# Designing a minibinder against a YqcC family protein

The most distinctive residue at this site is a phenylalanine that sits on a loop of the target, right beside an aspartate, and draws side chains from two helices of the starting binder. The target is a YqcC family protein from Pseudomonadota, possibly a single domain of it, and the binder is a three-helix protein of 94 residues.

Target sequence: MRHREEIILQITDAIEGELRRLELWELHTPAPEALLSEQPFCFDTLTFTQWLQWIFLVRVRKTITNGLPLPTRSDIHPLAEHVFADLDFDSAALLKSIKRFDRAISQSPDDTGSP

Starting binder: DLDKKDKKKRKERLKELALRFFAKLMRALETIREEAKKNGGKYTESLKEEIAEIKEEFMKEFKKVLRDLGVDDKDIDEIFDEVEKIFENAAFAQ

Backbone model:
């Protein structure tokens, strides 16, 4: 596993930690129908934090552990800012972790692999 | 180059407007998601139709707001392209 992928996994742990601290982490999976939405972020069937837990974190972790290529760009933070602005909870650390994820994904892989 | 800078600023403002609308759309669907949750997570055909109507109405209102702000149809198409890029760039949102 590359150093960049280790950092990304640590960021996913931080995102999960914030979801748990904020009492947004769900114990029971949504109905399968809700997880199969064809809409971006499953916006018709999932809240944004449900999408983070059940779609986003699952896919990122699976991609890294299976040795599959990560996307080359990520820009989740701007939407997260607008979604959380209307909610009454302490989102600052969660937003920071999401921004760290976007930056880590957008970082060139060649920079981290240089001897 | 001022023209390049001005076009980039306009694009970012239109992107921000689009993101605000999507956040509002997500909130508007909260009642339907709560109803599905009470129904064992099942999305009945009635709920699916209501989602489609709300989504369609929001997209219609969004286009109206853009036109009222003086955004022509070409620029409206650009805004939807920018929003799609956000989703494509959101790792796994597609």
């Amino acid at each position: 596993m590359r150093h960049r992928e280790e950092i990304i996994l640590q960021i996913t742990d931080a995102i999960e930690g914030e979801l748990r601290r904020l009492e947004l982490w769900e114990l029971h999976t949504p109905a399968p129908e809700a997880l199969l939405s064809e809409q971006p972020f499953c916006f018709d069937t999932l809240t944004f934090t449900q999408w983070l837990q059940w779609i986003f974190l699952v896919r990122v972790r699976k991609t890294i552990t299976n040795g599959l290529p990560l996307p080359t760009r990520s820009d989740i933070h701007p939407l997260a800012e607008h979604v959380f602005a209307d909610l009454d909870f302490d989102s600052a650390a969660l937003l920071k972790s999401i921004k760290r994820f976007d930056r880590a994904i957008s970082q060139s892989p060649d920079d981290t692999g240089s001897p | 180059d001022l023209d390049k800078k001005d076009k980039k600023k306009r694009k970012e403002r239109l992107k921000e407007l689009a993101l605000r609308f999507f956040a509002k759309l997500m909130r508007a669907l909260e009642t339907i998601r709560e109803e599905a949750k009470k129904n064992g997570g099942k999305y009945t055909e009635s709920l699916k139709e209501e989602i489609a109507e709300i989504k369609e109405e929001f997209m219609k209102e969004f286009k109206k707001v853009l036109r009222d702000l003086g955004v022509d149809d070409k620029d409206i198409d650009e805004i939807f392209d920018e929003v799609e890029k956000i989703f494509e760039n959101a790792a796994f949102a597609q």

That phenylalanine is the target's F43. The binder's helix 1 runs from this loop to the target helix bearing P78, L79 and H82, while the end of helix 3 reaches toward the target's R59, V60 and P71. Every structure here is computed, and so is every verdict on whether a mutation helps binding, hurts it or leaves it alone. Each design is made from the best design so far and compared with it.

## Helix 1 against the target's H82 helix

We begin with A to Y at position 23, which is predicted to impair binding. The binder's alanine rests against the target's H82 and V83, whereas the tyrosine version cannot be placed on the target with confidence. A likely explanation is that the two helices approach too closely here to admit an aromatic ring, so the alanine stays.

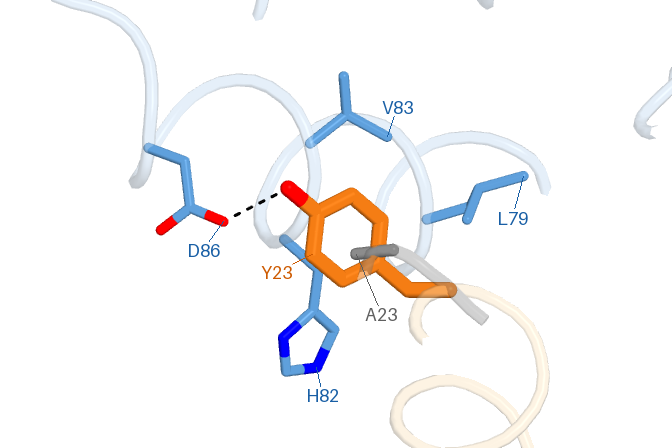
A to Y at binder position 23 near the target's L79, H82, V83 and D86, with the old side chain in gray, the new one in orange and target residues in blue. Each close-up shows one of several predicted models, with close polar atoms joined by dashes; the text follows the consensus of the predictions, so the two can differ.

With L to N at position 19, predicted affinity increases. The leucine lies against the target's P78 and H82, and the asparagine keeps P78 but trades H82 for L79. A shorter, polar side chain may sit more comfortably there, though the contacts give no clear reason, and the binder's K15 even ends up near the like charge of the target's R73. N19 is carried forward.

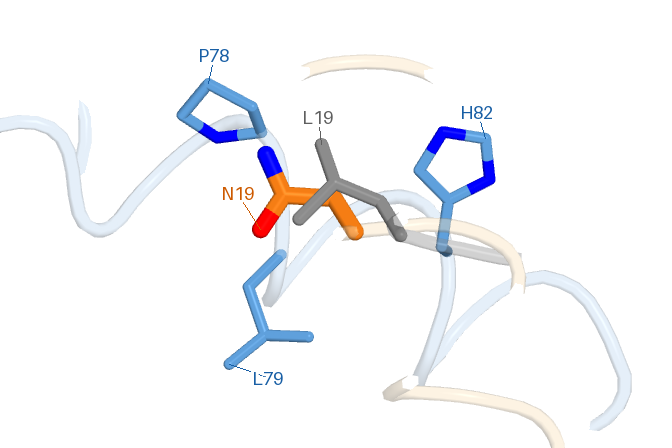
L to N at binder position 19, with the target's P78, L79 and H82.

## The target's F43 loop and its surroundings

The next design combines Y to G at position 43 with F to L at position 87, and it is predicted to bind far worse. The binder's Y43, itself in a loop, touches the target's E33 and T45, while glycine holds no lasting contact. In helix 3, leucine meets the target's P40 and F41 just as phenylalanine does. Losing the tyrosine ring and loosening the binder's loop could be costly, but the two mutations cannot be separated here, and neither is kept.

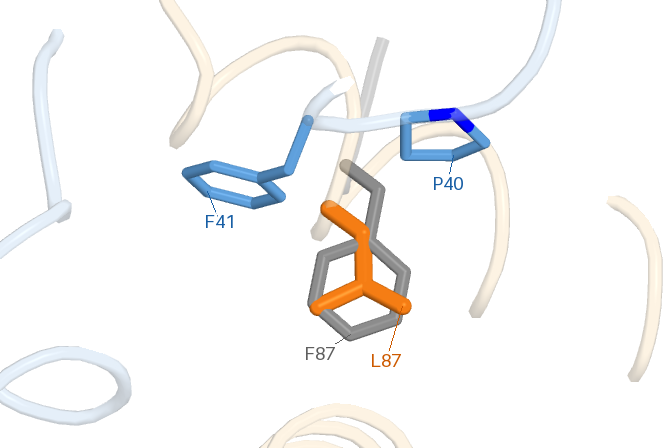
F to L at binder position 87, beside the target's P40 and F41.

Pairing R to E at position 20 with A to I at position 93 leaves predicted affinity about the same. Glutamate leans on the target's H82 as arginine does, despite the reversed charge. Near the binder's C terminus, A93 touches the target's F41 and forms a backbone-to-backbone hydrogen bond with it, but isoleucine gives up both and only grazes the target's R59. Either both mutations matter little or their effects cancel. The best design so far stands.

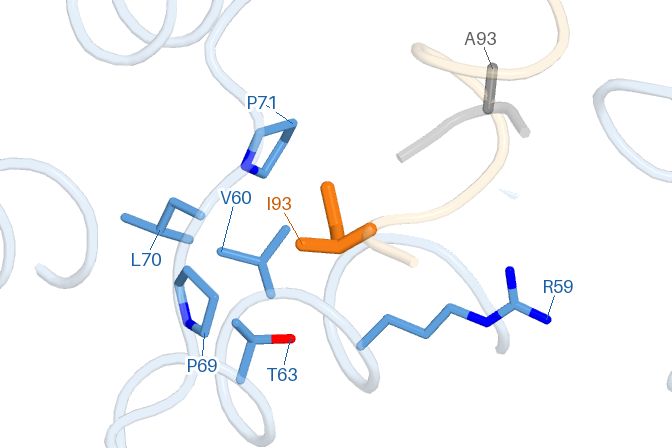
A to I at binder position 93, with the old binder overlaid on the new pose near the target's R59, V60, L70 and P71.

K to W at position 55, in helix 2, is predicted to weaken binding. Both side chains lie against the target's F43, and the binder's R27 and A90 even pick up contacts elsewhere, so the contacts do not account for the result. Perhaps a flexible lysine fits beside this loop more easily than a rigid indole. K55 remains.

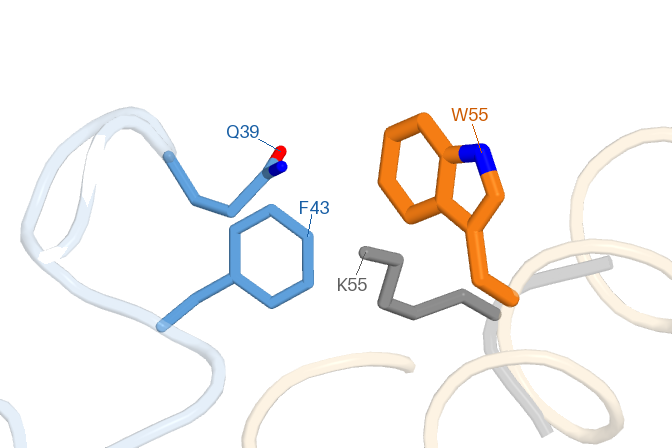
K to W at binder position 55, next to the target's Q39 and F43.

Three mutations then come together: E to T at position 16, R to L at position 33 and K to F at position 55. Predicted affinity decreases sharply, and no reliable pose emerges. In the best design so far, the binder's E16 hydrogen bonds to the target's H82, and K55 lies on the target's F43. The binder's R33 donates a hydrogen bond to the backbone of that same F43 while resting on the target's T45 and L46. Leucine cannot make such a bond, and threonine may be too short to reach H82, but the blame cannot be assigned to any one mutation. All three are dropped.

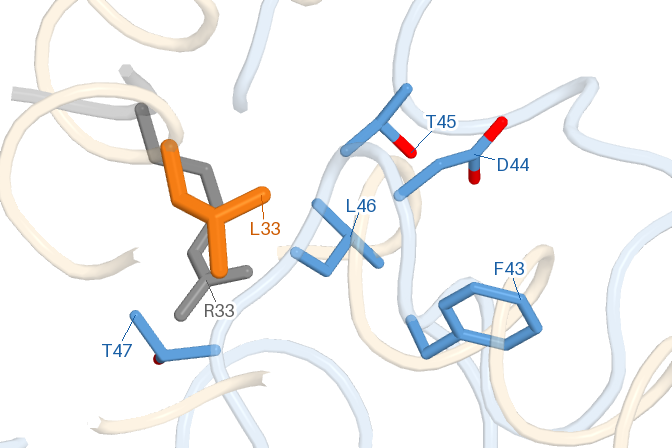
R to L at binder position 33, overlaid on the earlier pose beside the target's loop from F43 to T47.

## The end of helix 3 and the middle of helix 1

A design with L to V at position 29, F to K at position 92 and A to F at position 93 is predicted to bind better. Valine retains the leucine's contact with the target's F43 and adds D44. The larger rearrangement is at the end of helix 3, where the binder's F92 had been lying against the target's F56, R59, V60, T63 and P71. Lysine there only brushes R59, and the new F93 takes over much of that surface, meeting R59, V60, L70, P71 and F101 instead of the alanine's partner, F41.

In effect, the aromatic ring moves one position along the binder and now reaches the target's F101. That may suit this mostly hydrophobic pocket better, although the design does not isolate any one mutation. All three are carried forward.

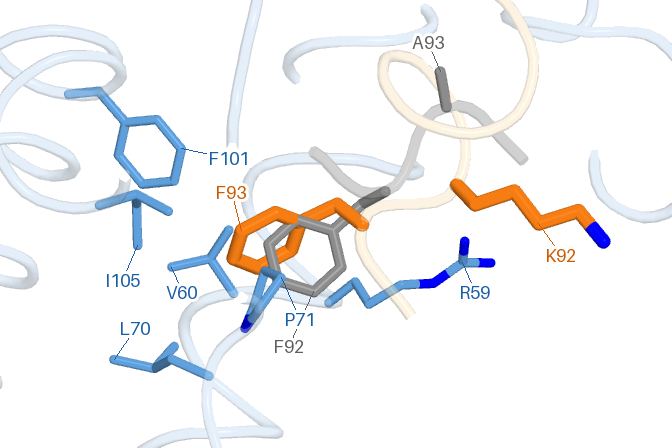
A to F at binder position 93 and F to K at position 92, with the old binder overlaid on the new pose near the target's R59, V60, P71 and F101.

R to Q at position 27 together with F to P at position 93 is predicted to impair binding severely. The modelled complex becomes too uncertain to read new contacts from. The binder loses R27, a positive charge lying against the target's D86, as well as the ring in the pocket, and proline also lacks the backbone NH that a helix relies on. Either mutation could contribute, and neither is adopted.

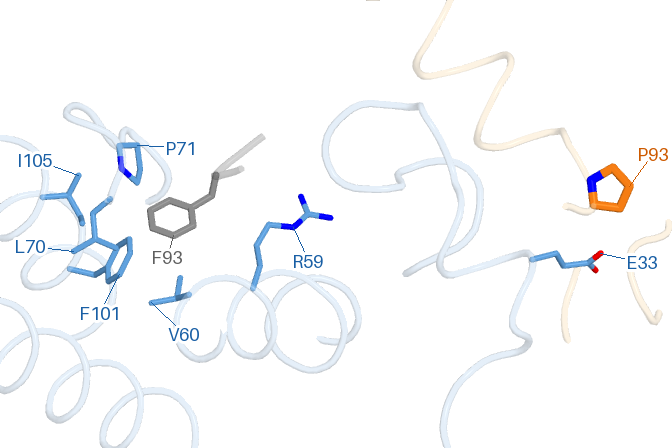
F to P at binder position 93, overlaid on the earlier pose near the target's R59, V60, P71 and F101.

On its own, M to K at position 26 is predicted to weaken binding greatly. The binder's methionine sits against the target's F48 and L79, and with lysine there is no trustworthy pose. The two side chains are similar in length, so the probable problem is a charged amine in a greasy spot with nothing to pair with. M26 is retained.

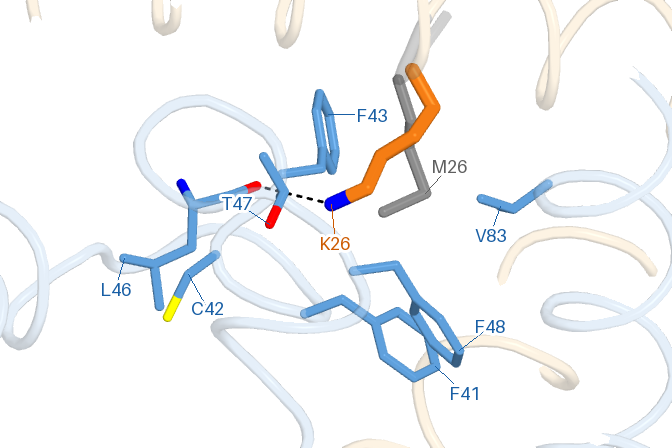
M to K at binder position 26, among the target's F41, F43, F48 and V83.

Next come F to Q at position 22, L to A at position 25 and M to A at position 26. This design is predicted to bind much worse and cannot be confidently positioned. The binder's F22 spans the target's P40, F41, F43 and L79, L25 touches F43, and M26 covers F48 and L79. The replacements presumably strip away much of the hydrophobic face that helix 1 offers, though their individual shares are unknown. The original residues stay.

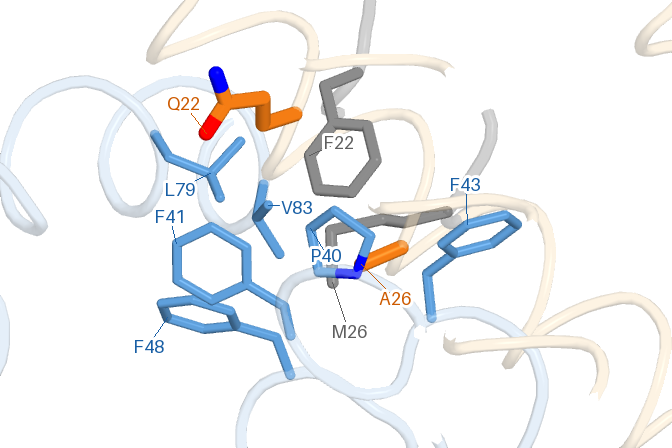
F to Q at binder position 22 and M to A at position 26, overlaid on the earlier pose by the target's P40, F41, F43, F48 and L79.

For F to S at position 93, predicted affinity decreases steeply. Serine maintains none of the ring's contacts with the target's R59, V60, L70, P71 and F101. The binder also shifts on the target, and the backbone of its Q94 loses a hydrogen bond to R59. With position 92 now a lysine, a small polar residue at 93 apparently leaves nothing to fill the pocket. The serine is discarded.

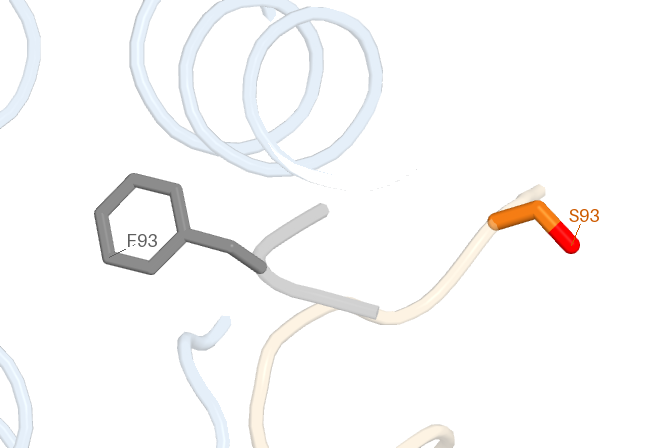
A close-up of F to S at binder position 93, with the old binder overlaid on the new pose and no target residues drawn.

F to W at position 93 is predicted to improve binding by a wide margin. Tryptophan keeps the target's R59, V60, P71 and F101, lets go of L70, and reaches W51 and F56. The larger ring seems to fill the pocket more completely, engaging more of its aromatic lining. Elsewhere, the binder's N19 gains a hydrogen bond to the backbone of the target's L79, its R33 gains one to the backbone of D44, and its K15 settles against P78. The bond from the binder's Q94 to R59 disappears here too, so its loss need not be harmful. W93 joins the best design so far.

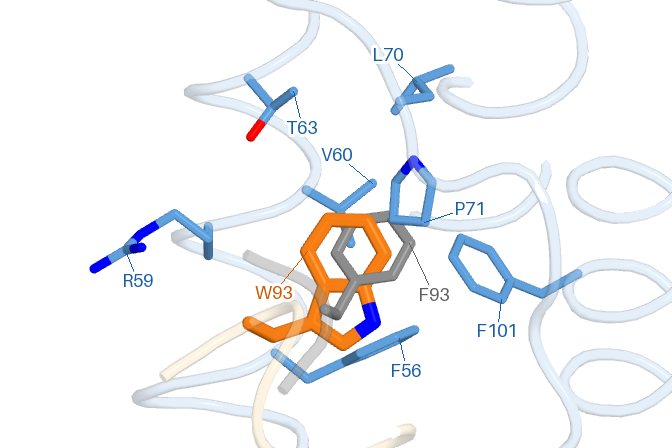
F to W at binder position 93, with the target's F56, R59, V60, P71 and F101.

## Contacts along the target's loops and H82

R to K at position 20 makes little difference to predicted binding. Lysine lies on the target's H82 as arginine does, although the binder's R33 loses its hydrogen bond to the backbone of the target's D44. Glutamate made the same H82 contact earlier, which suggests that position 20 supplies a long side chain to lean on and that its charge is secondary. R20 is left in place.

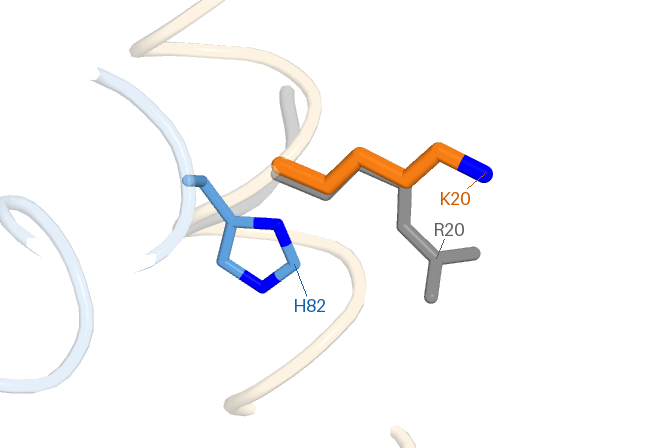
R to K at binder position 20, against the target's H82.

Predicted affinity also holds steady with V to I at position 29. Both branched side chains touch the target's F43, and the extra carbon finds no new partner. The valine stays.

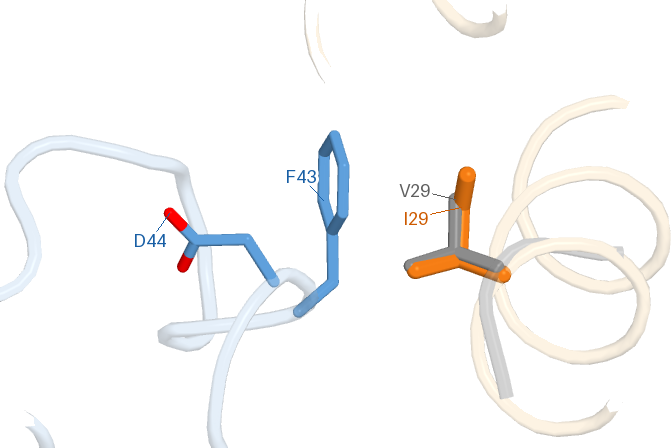
V to I at binder position 29, beside the target's F43 and D44.

Combining E to T at position 16, M to L at position 26 and I to Y at position 51 gives a design that is predicted to bind worse. Threonine loses the glutamate's hydrogen bond to the target's H82 and scarcely reaches it. Leucine keeps the target's F43 and L79 but misses F48, while tyrosine, in helix 2, touches the target's D44 as isoleucine does. The binder's F22 and L25 also come away from the target's F43, although its R33 gains a hydrogen bond to that residue's backbone. Looser packing along helix 1 is a plausible cause, with no single mutation shown to be responsible. None is kept.

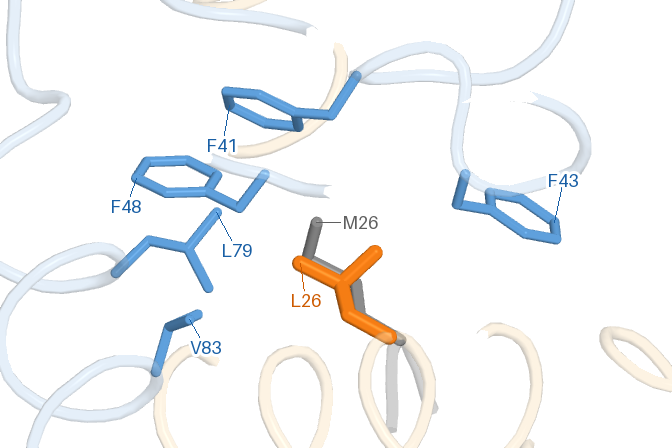
M to L at binder position 26, with the target's F41, F43, F48, L79 and V83.

F to Q at position 21 with F to H at position 87 is predicted to strengthen binding. Position 21 has no persistent target contact with either residue, and histidine touches the target's P40 just as phenylalanine does. The binder's F22 and Q94 actually lose contacts, with the target's F41 and C42 respectively, so the interface offers no evident explanation. More polar residues may simply suit these spots on the binder. Both mutations are carried forward.

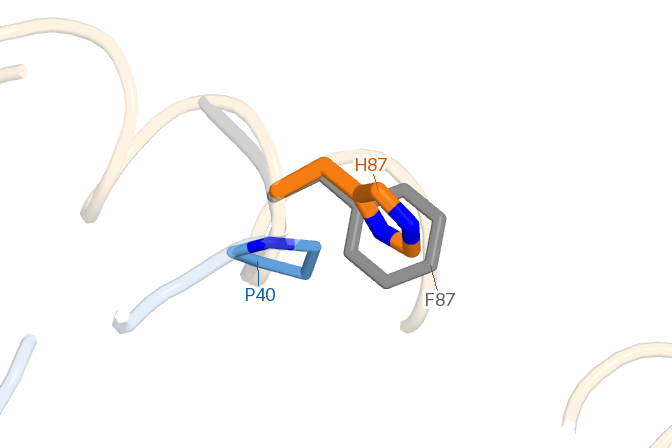
F to H at binder position 87, next to the target's P40.

With H to L at position 87, predicted affinity decreases. Leucine still touches the target's P40, and the binder's F22 regains the target's F41, so again the contacts leave the result unexplained. A flat ring may lie better against proline than a branched chain does. That would fit the earlier L87 design, though a second mutation clouds that comparison. H87 remains.

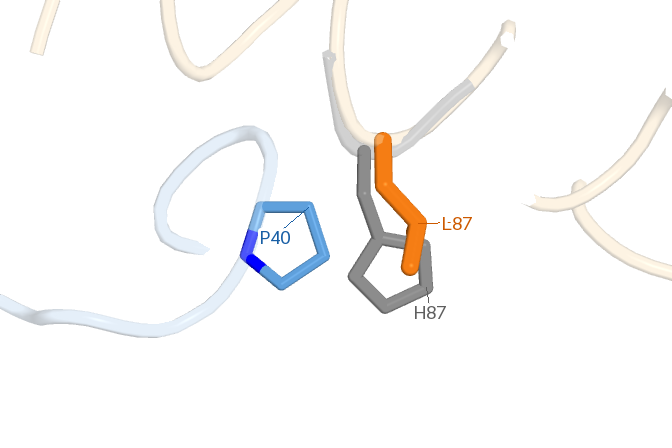
H to L at binder position 87, against the target's P40.

R to F at position 33, N to Y at position 89 and Q to M at position 94 are together predicted to weaken binding drastically. No dependable pose is found. All three original binder residues make hydrogen bonds: R33 to the backbone of the target's D44, T45 and L46, N89 to the backbone of its D75, and Q94 to the backbone of its S37, Q39 and F41 and also to W51. Loops leave backbone groups free for polar partners, and the more hydrophobic replacements probably cannot satisfy them in the same way. Which loss matters most is unresolved, and the mutations are dropped.

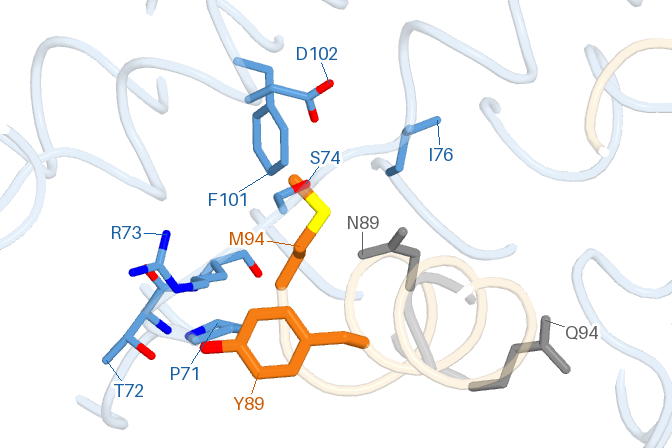
Q to M at binder position 94 and N to Y at position 89, overlaid on the earlier pose near the target's P71, R73, S74, I76 and F101.

## What this target wants from a binder

The best design overall differs from the start by carrying N19, Q21, V29, H87, K92 and W93. It is predicted to bind far better than the starting design, with a confidently modelled interface.

Final binder: DLDKKDKKKRKERLKELANRQFAKLMRAVETIREEAKKNGGKYTESLKEEIAEIKEEFMKEFKKVLRDLGVDDKDIDEIFDEVEKIHENAAKWQ

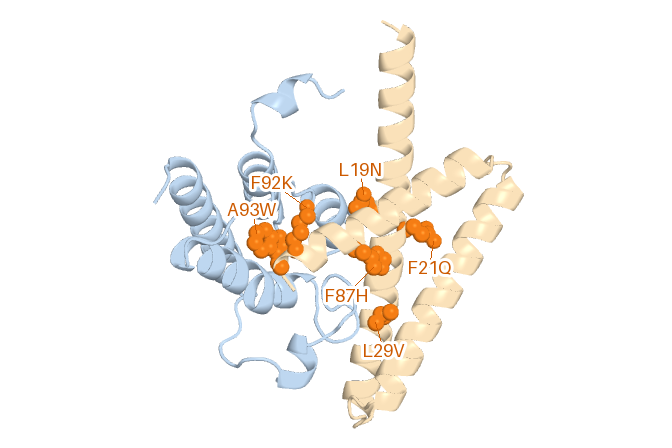
The whole final complex, with the target in pale blue, the binder in pale orange and the side chains that differ from the start as orange spheres.

Above all, the predictions favor a large aromatic side chain in the pocket formed by the target's W51, F56, R59, V60, P71 and F101. From binder position 93, tryptophan does best, phenylalanine comes behind it and serine is far poorer. They also favor a hydrophobic face on helix 1, with the binder's F22, L25 and M26 covering the target's P40, F43, F48 and L79. Valine or isoleucine serves at binder position 29, and alanine is preferred to tyrosine at 23.

Around these patches, the favored designs keep polar side chains. The binder's R33, N89 and Q94 bond to the backbone of target loops, and its E16 reaches the target's H82, though each was changed only alongside other mutations. Single mutations support asparagine over leucine at binder position 19, lysine over tryptophan at 55 and histidine over leucine at 87, while position 20 is tolerant. The predictions argue against lysine at 26, bulk at 23, an empty aromatic pocket, and trading hydrogen-bonding side chains wholesale for hydrophobic ones along the target's loops.